Target sequence, the copper chaperone CopZ from Actinomycetota: MAIQKETYPVLGMTCAVCVRKIEKVLEQMEGILEVSVNFASENIRLAYDDQKTGIERISKTIKDIGYELLV

Starting binder, a nanobody: QVQLQESGGGLVQPGGSLRLSCAASGDIFDKYTLGWYRQAPGHQRELVAVKASGPNESYTESVKGRFTISRDNARKMVYLQMNSLKPEDTAVYYCNAWRIYSLGDDVYEEDYWGQGTQVTVSS

Predicted structure:
Amino acid sequence: MAIQKETYPVLGMTCAVCVRKIEKVLEQMEGILEVSVNFASENIRLAYDDQKTGIERISKTIKDIGYELLV
Amino acid sequence: QVQLQESGGGLVQPGGSLRLSCAASGDIFDKYTLGWYRQAPGHQRELVAVKASGPNESYTESVKGRFTISRDNARKMVYLQMNSLKPEDTAVYYCNAWRIYSLGDDVYEEDYWGQGTQVTVSS
Repeated sequence: MAIQKETYPVLGMTCAVCVRKIEKVLEQMEGILEVSVNFASENIRLAYDDQKTGIERISKTIKDIGYELLV
Repeated sequence: QVQLQESGGGLVQPGGSLRLSCAASGDIFDKYTLGWYRQAPGHQRELVAVKASGPNESYTESVKGRFTISRDNARKMVYLQMNSLKPEDTAVYYCNAWRIYSLGDDVYEEDYWGQGTQVTVSS
């Protein structure tokens, strides 16, 4: 098991309320250990178990709720 | 700002069970990801189990099905239930609390460790 800690830009965040929506959705996703969305910097800091999830699944989840992760 | 103290280590026979406890003091326990690490003599410290502030948890492969991590936010406690113990589980076990977050353009990481508790599995 390896915990991956990565930061990516996120497109489509048009209000501060978006931050909590993204954090709540991702925190429930299997394998996610930590989520920190920064509205001002338009990025997201992630920590996850790379045996349970990966950046492709995370990116898809973000896209499904209306935002775009730049991997 | 967060202080961690492990307890519950000791000597146990192979196949036995042991429960480690870690008491936290300080701020904002419920926001941290909690973990147990271990270090055997001559080896690097390795992750054993991790419990997110949310619903998720993960285990290193060698302990899956034998160890269970849990947390009690009200009492500021994290536990490691260790069953079916083997000699290779012999190590100093460390409690860990970590968190990452962003303010402005900066990313902050917090990482706190206890002093460790010895677990010895021997006949």

The site centres on CopZ's strands, including Leu33 to Asn38 and Asn43 to Ala47, and extends onto nearby loops and helices. The nanobody meets it mainly with CDR2 and CDR3. Numbering is sequential along each chain and follows no antibody scheme. All structures and outcomes here are a model's predictions, plausible but not verified by measurement.

## Mutant 1: Asp106Glu

Problem: After Asp106Glu, how well does the nanobody bind?

Solution: It is predicted to bind about as well as before. In CDR3, Asp106 has no lasting contact, and the longer glutamate only grazes target Asn38. The starting sequence remains the working design, the one each edit is made on and compared with.

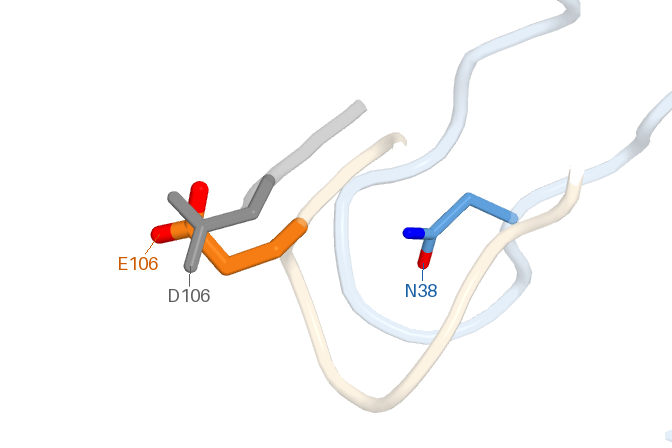
Asp106Glu near target Asn38, with the old side chain gray, the new one orange and the target blue. Each close-up shows one of several predicted models, with close polar atoms joined by dashes; the text follows the consensus of the predictions, so the two can differ.

## Mutant 2: Leu103Asn

Problem: What happens to binding when the binder carries Leu103Asn?

Solution: Predicted binding stays level. Hydrophobic or polar, this CDR3 side chain only brushes target Asn38, which suggests it contributes little. Leucine stays.

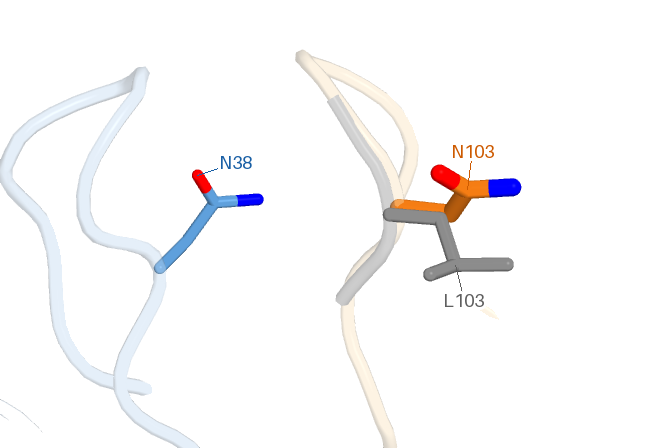
Leu103Asn beside target Asn38.

## Mutant 3: Val50Met

Problem: Does the binder attach better after Val50Met?

Solution: No, it is expected to attach far less well. Val50 in CDR2 rests against target Leu33, and with methionine the model finds no reliable binding position. The longer chain may not fit the space, and valine stays.

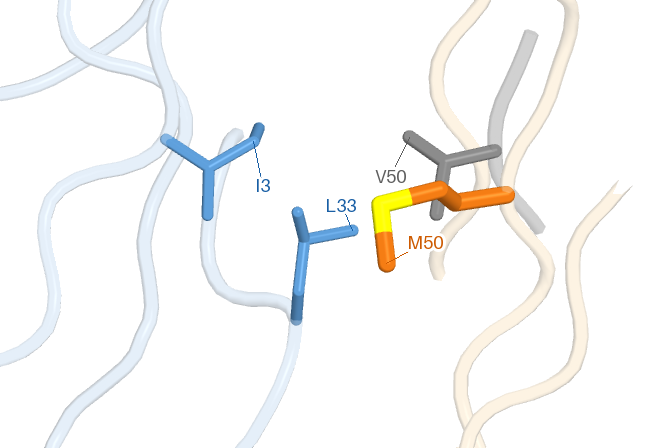
Val50Met with target Ile3 and Leu33.

## Mutant 4: Ser53Arg

Problem: How well does the nanobody bind after Ser53Arg?

Solution: Better than before, the model predicts. Ser53 in CDR2 has no steady partner, whereas arginine just reaches target Glu27, Leu33 and Val35, where its positive charge may suit the acidic surroundings. Binder Ile100 gains packing against target Lys5, Leu46 and Ala47, although binder Ser102 and Gly104 give up contacts around target Ser36 and Asn38. Arg53 joins the working design.

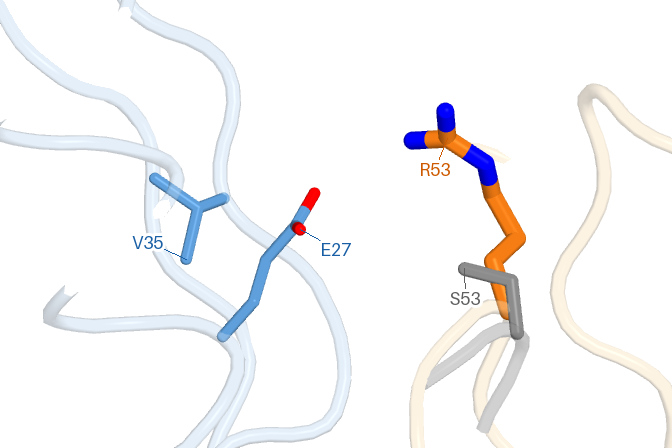
Ser53Arg with target Glu27 and Val35.

## Mutant 5: Asn56Asp

Problem: What does Asn56Asp do to binding?

Solution: Predicted binding deteriorates sharply. Asn56 in CDR2 hydrogen-bonds to the target backbone at Glu27, Met29 and Ile32, and the mutant has no dependable placement. Aspartate is similar in shape but cannot donate hydrogen bonds to backbone carbonyls, a likely cause. Asparagine stays.

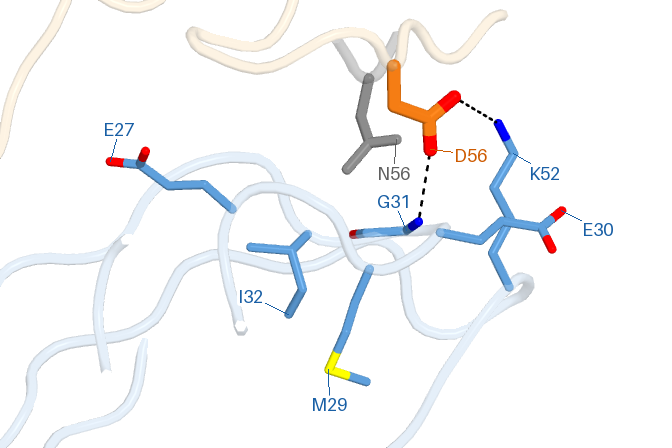
Asn56Asp with target Glu27, Met29 to Ile32, and Lys52.

## Mutant 6: Ala52Tyr

Problem: Would you expect firmer attachment after Ala52Tyr?

Solution: No, modelled attachment is far weaker. Ala52 in CDR2 sets its methyl group against target Leu33. A tyrosine ring probably has no room there, and the model cannot settle on a complex. The edit is dropped.

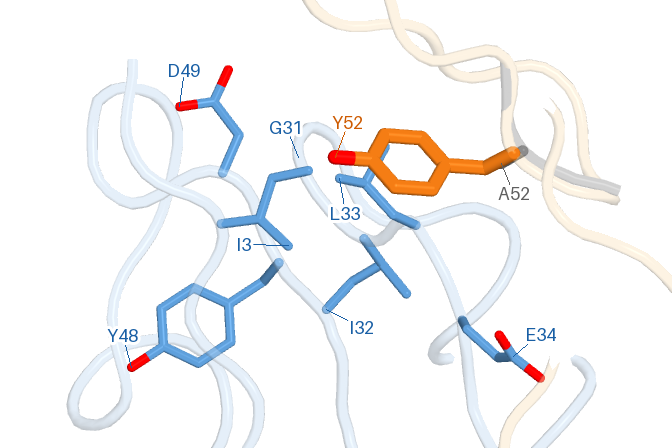
Ala52Tyr laid onto the earlier design's pose, with target Ile3, Gly31 to Glu34, Tyr48 and Asp49.

## Mutant 7: Gly104Phe

Problem: After Gly104Phe, how well does the binder bind?

Solution: It is predicted to bind less well. The backbone of Gly104 in CDR3 hydrogen-bonds to target Ser41 and Asn43, while phenylalanine merely skims target Asn38 and Ala40. Binder Ile100 also loses packing on target Leu46 and Ala47, though binder Glu109 gains a salt bridge to target Arg45. The loop may rely on glycine's flexibility, and glycine stays.

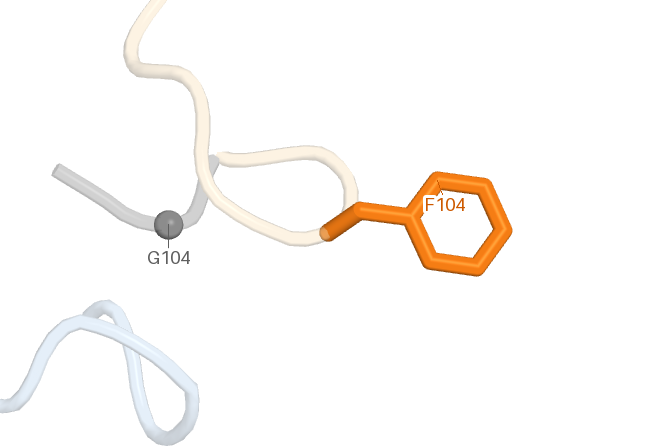
Gly104Phe with the old binder laid onto the new pose and no target residue close enough to draw.

## Mutant 8: Glu57Tyr

Problem: What happens to binding with Glu57Tyr?

Solution: Computed binding falls steeply. Glu57 in CDR2 makes a backbone hydrogen bond to target Lys52, and the mutant yields no trustworthy complex. Tyrosine has the same backbone, so this contact does not explain the loss. Glutamate stays.

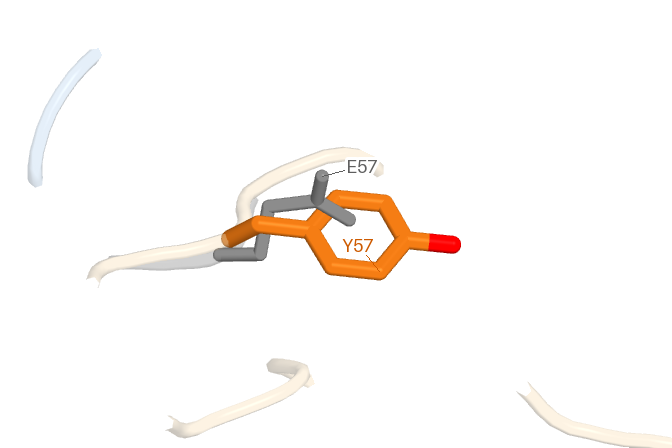
Glu57Tyr, with no target residue near enough to show.

## Mutant 9: Pro55Asp

Problem: Does Pro55Asp make the binder attach better?

Solution: No, it is expected to attach less well. Pro55 leans on Gln28 in a target helix, and aspartate leaves the binder's position uncertain. Proline may supply both packing and a useful stiffness in CDR2, and it is retained.

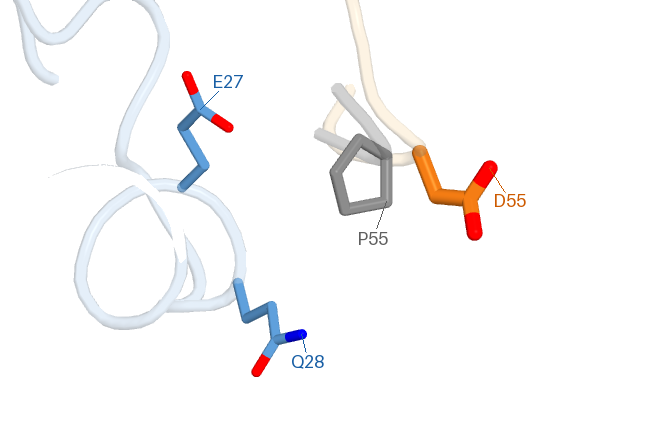
Pro55Asp with target Glu27 and Gln28.

## Mutant 10: Trp98Leu

Problem: How well does the nanobody bind after Trp98Leu?

Solution: Far less well, by prediction. Trp98 in CDR3 lies across Ile3, Lys5 and Ala47 on the target's strands. Leucine is probably too small to span them, and no convincing complex emerges. Tryptophan stays.

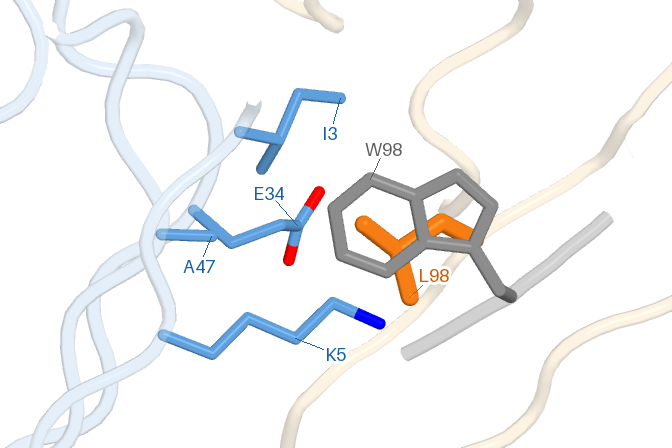
Trp98Leu with target Ile3, Lys5, Glu34 and Ala47.

## Mutant 11: Arg53Gln

Problem: What happens when the binder carries Arg53Gln?

Solution: Predicted binding deteriorates. Glutamine loses arginine's light contacts with target Glu27, Leu33 and Val35. Binder Ile100 also leaves target Lys5, and binder Gly104 loses its bond to target Asn43. Arginine's reach or charge seems to matter, and it is kept.

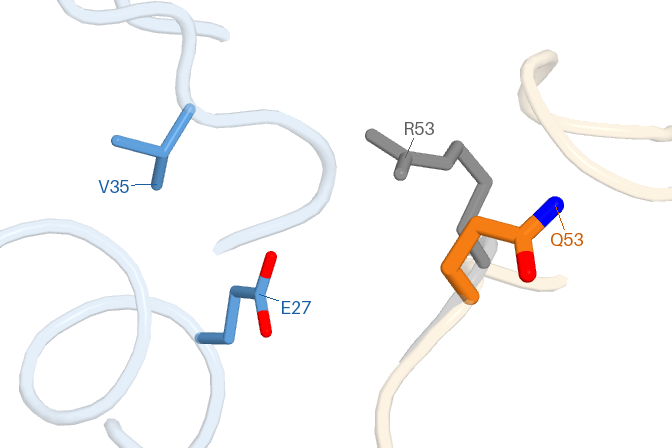
Arg53Gln with target Glu27 and Val35.

## Mutant 12: Tyr101Ile

Problem: Can you say whether the binder attaches better after Tyr101Ile?

Solution: It is modelled to attach less well. Tyr101 in CDR3 brushes target Ser36 and Arg45, while isoleucine holds no contact. Binder Ser102 gains contacts, but Trp98 and Ile100 lose some of theirs, so tyrosine may help position its neighbours. It stays.

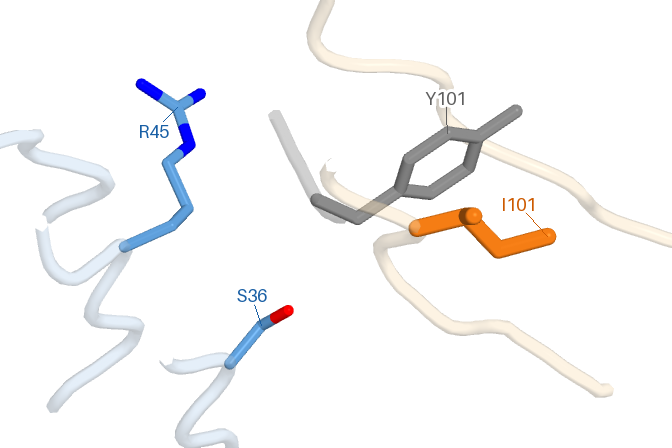
Tyr101Ile with target Ser36 and Arg45.

## Mutant 13: Ser58Tyr

Problem: After Ser58Tyr, how well does the binder bind?

Solution: It is predicted to bind much less well. Ser58 in CDR2 nestles against target Met1 and Asp49 and hydrogen-bonds to the latter. Tyrosine carries its hydroxyl on a ring that is likely too bulky, and the binder finds no clear placement. Serine stays.

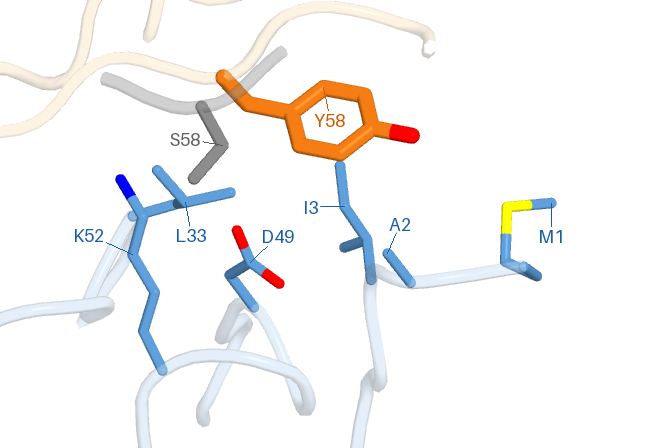
Ser58Tyr with target Met1 to Ile3, Leu33, Asp49 and Lys52.

## Mutant 14: Arg53Phe

Problem: How does binding respond to Arg53Phe?

Solution: Modelled binding deteriorates greatly. Arginine's light touch on target Glu27, Leu33 and Val35 gives way to an uncertain complex. A rigid hydrophobic ring seems to suit this acidic neighbourhood even less than polar serine or glutamine. Arg53 remains.

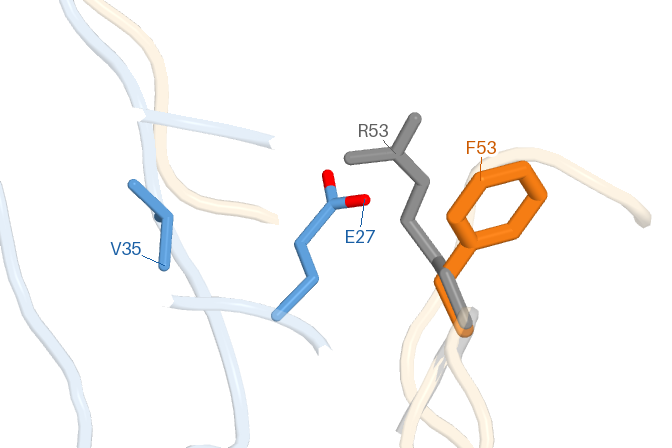
Arg53Phe with target Glu27 and Val35.

## Mutant 15: Ile100Phe

Problem: Does the binder attach better after Ile100Phe?

Solution: Yes, it is predicted to attach better. Ile100 in CDR3 lies against target Lys5, Glu34, Arg45, Leu46 and Ala47. Phenylalanine keeps these, reaches target Ser36 and adds a backbone hydrogen bond to Glu34. Its broad ring plausibly covers the strands better, outweighing lost hydrogen bonds from binder Thr33 and Asn56 and lost packing of binder Trp98 on target Ile3. Phe100 enters the working design.

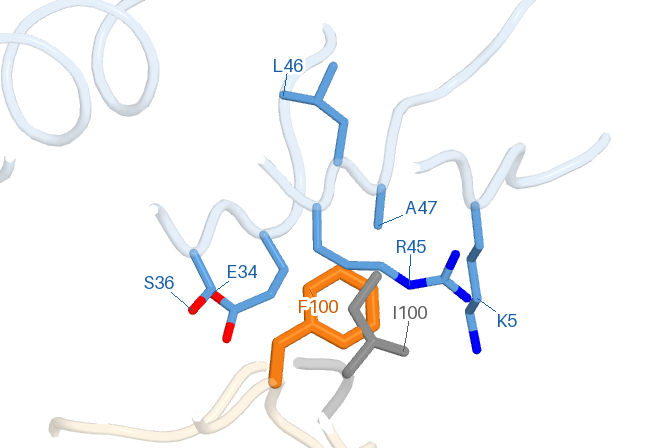
Ile100Phe with target Lys5, Glu34, Ser36 and Arg45 to Ala47.

## Mutant 16: Ser102Thr

Problem: How well does the nanobody bind after Ser102Thr?

Solution: Less well, the model predicts. Ser102 in CDR3 hydrogen-bonds to target Asn38, whereas threonine only rests against it. The added methyl may turn the hydroxyl away. Serine is kept.

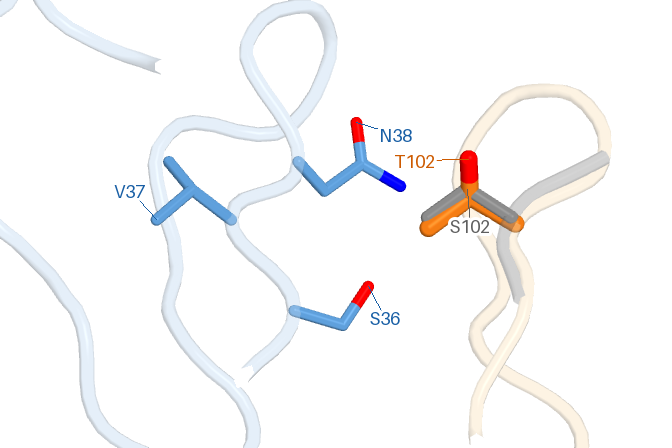
Ser102Thr with target Ser36, Val37 and Asn38.

## Mutant 17: Phe100Leu

Problem: What happens to binding with Phe100Leu?

Solution: Predicted binding drops sharply. Leucine keeps the contacts with target Glu34 and Arg45 but loses Lys5, Ser36, Leu46 and Ala47, and binder Ser102 loses its bond to target Asn38. Hydrophobicity alone appears insufficient without a matching shape. Phenylalanine stays.

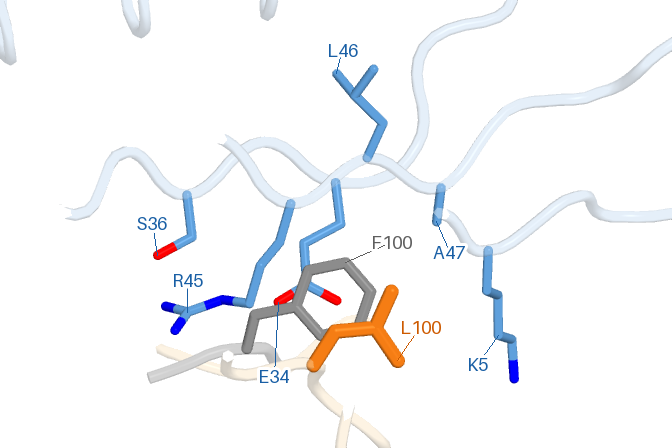
Phe100Leu with target Lys5, Glu34, Ser36 and Arg45 to Ala47.

## Mutant 18: Phe100Asn

Problem: Would you expect firmer attachment after Phe100Asn?

Solution: No, computed attachment is far weaker. Asparagine adds hydrogen bonds to target Glu34 and Ser36 but no longer covers Lys5, Leu46 or Ala47. Binder Arg53 loses a salt bridge to target Glu34, and binder Glu109 switches its own from target Lys5 to Arg45. The new polar contacts apparently cannot replace the ring, which stays.

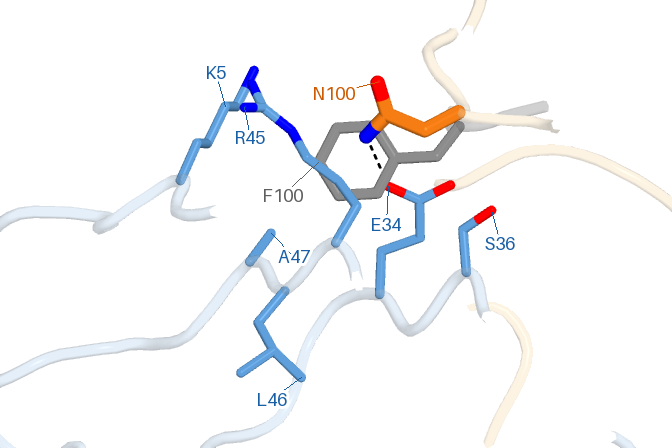
Phe100Asn with target Lys5, Glu34, Ser36 and Arg45 to Ala47.

## Mutant 19: Val107Ile

Problem: After Val107Ile, how well does the binder bind?

Solution: It is expected to bind better. Val107 in CDR3 sits against target Asn38 and Arg45, and isoleucine also reaches Ser36, Asn43 and Ile44, probably filling spare room with its extra carbon. Binder Phe100 trades target Ser36 for Val35, and binder Ser102 trades its bond to target Asn38 for one to the Val37 backbone. The edit is carried forward.

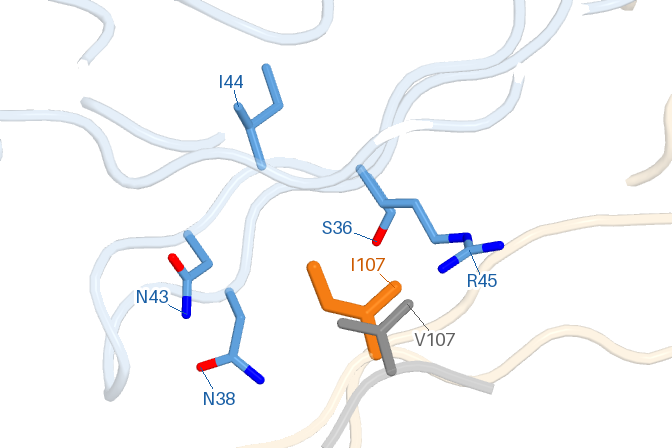
Val107Ile with target Ser36, Asn38 and Asn43 to Arg45.

## What CopZ wants from a binder

The best design overall carries Ser53Arg/Ile100Phe/Val107Ile and is predicted to bind far better than the start, with a confidently modelled interface.

Its sequence: QVQLQESGGGLVQPGGSLRLSCAASGDIFDKYTLGWYRQAPGHQRELVAVKARGPNESYTESVKGRFTISRDNARKMVYLQMNSLKPEDTAVYYCNAWRFYSLGDDIYEEDYWGQGTQVTVSS

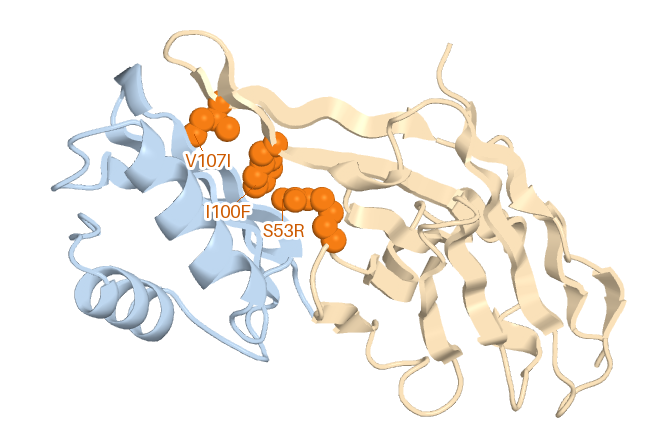
The whole final complex, with the target pale blue, the binder pale orange and the changed side chains as orange spheres.

In the binder's CDR3, the predictions favor broad packing across the target's strands, with tryptophan at 98, phenylalanine at 100 and isoleucine at 107. Between these they prefer Tyr101, along with the small Ser102 and Gly104, which make hydrogen bonds. Positions 103 and 106 tolerate the one edit tried at each.

In CDR2, they favor compact Val50 and Ala52 against target Leu33, and a long, positive arginine at 53, which ends up in salt bridges with target Glu27 and Glu34. They also favor keeping binder Pro55 and Glu57, with Asn56 bonding to the target backbone and Ser58 to target Asp49.

The predictions argue against extra bulk at binder positions 50, 52, 58, 102 and 104, aromatic rings at 53 and 57, aspartate at 55 and 56, and smaller side chains in place of the rings at 98 and 100.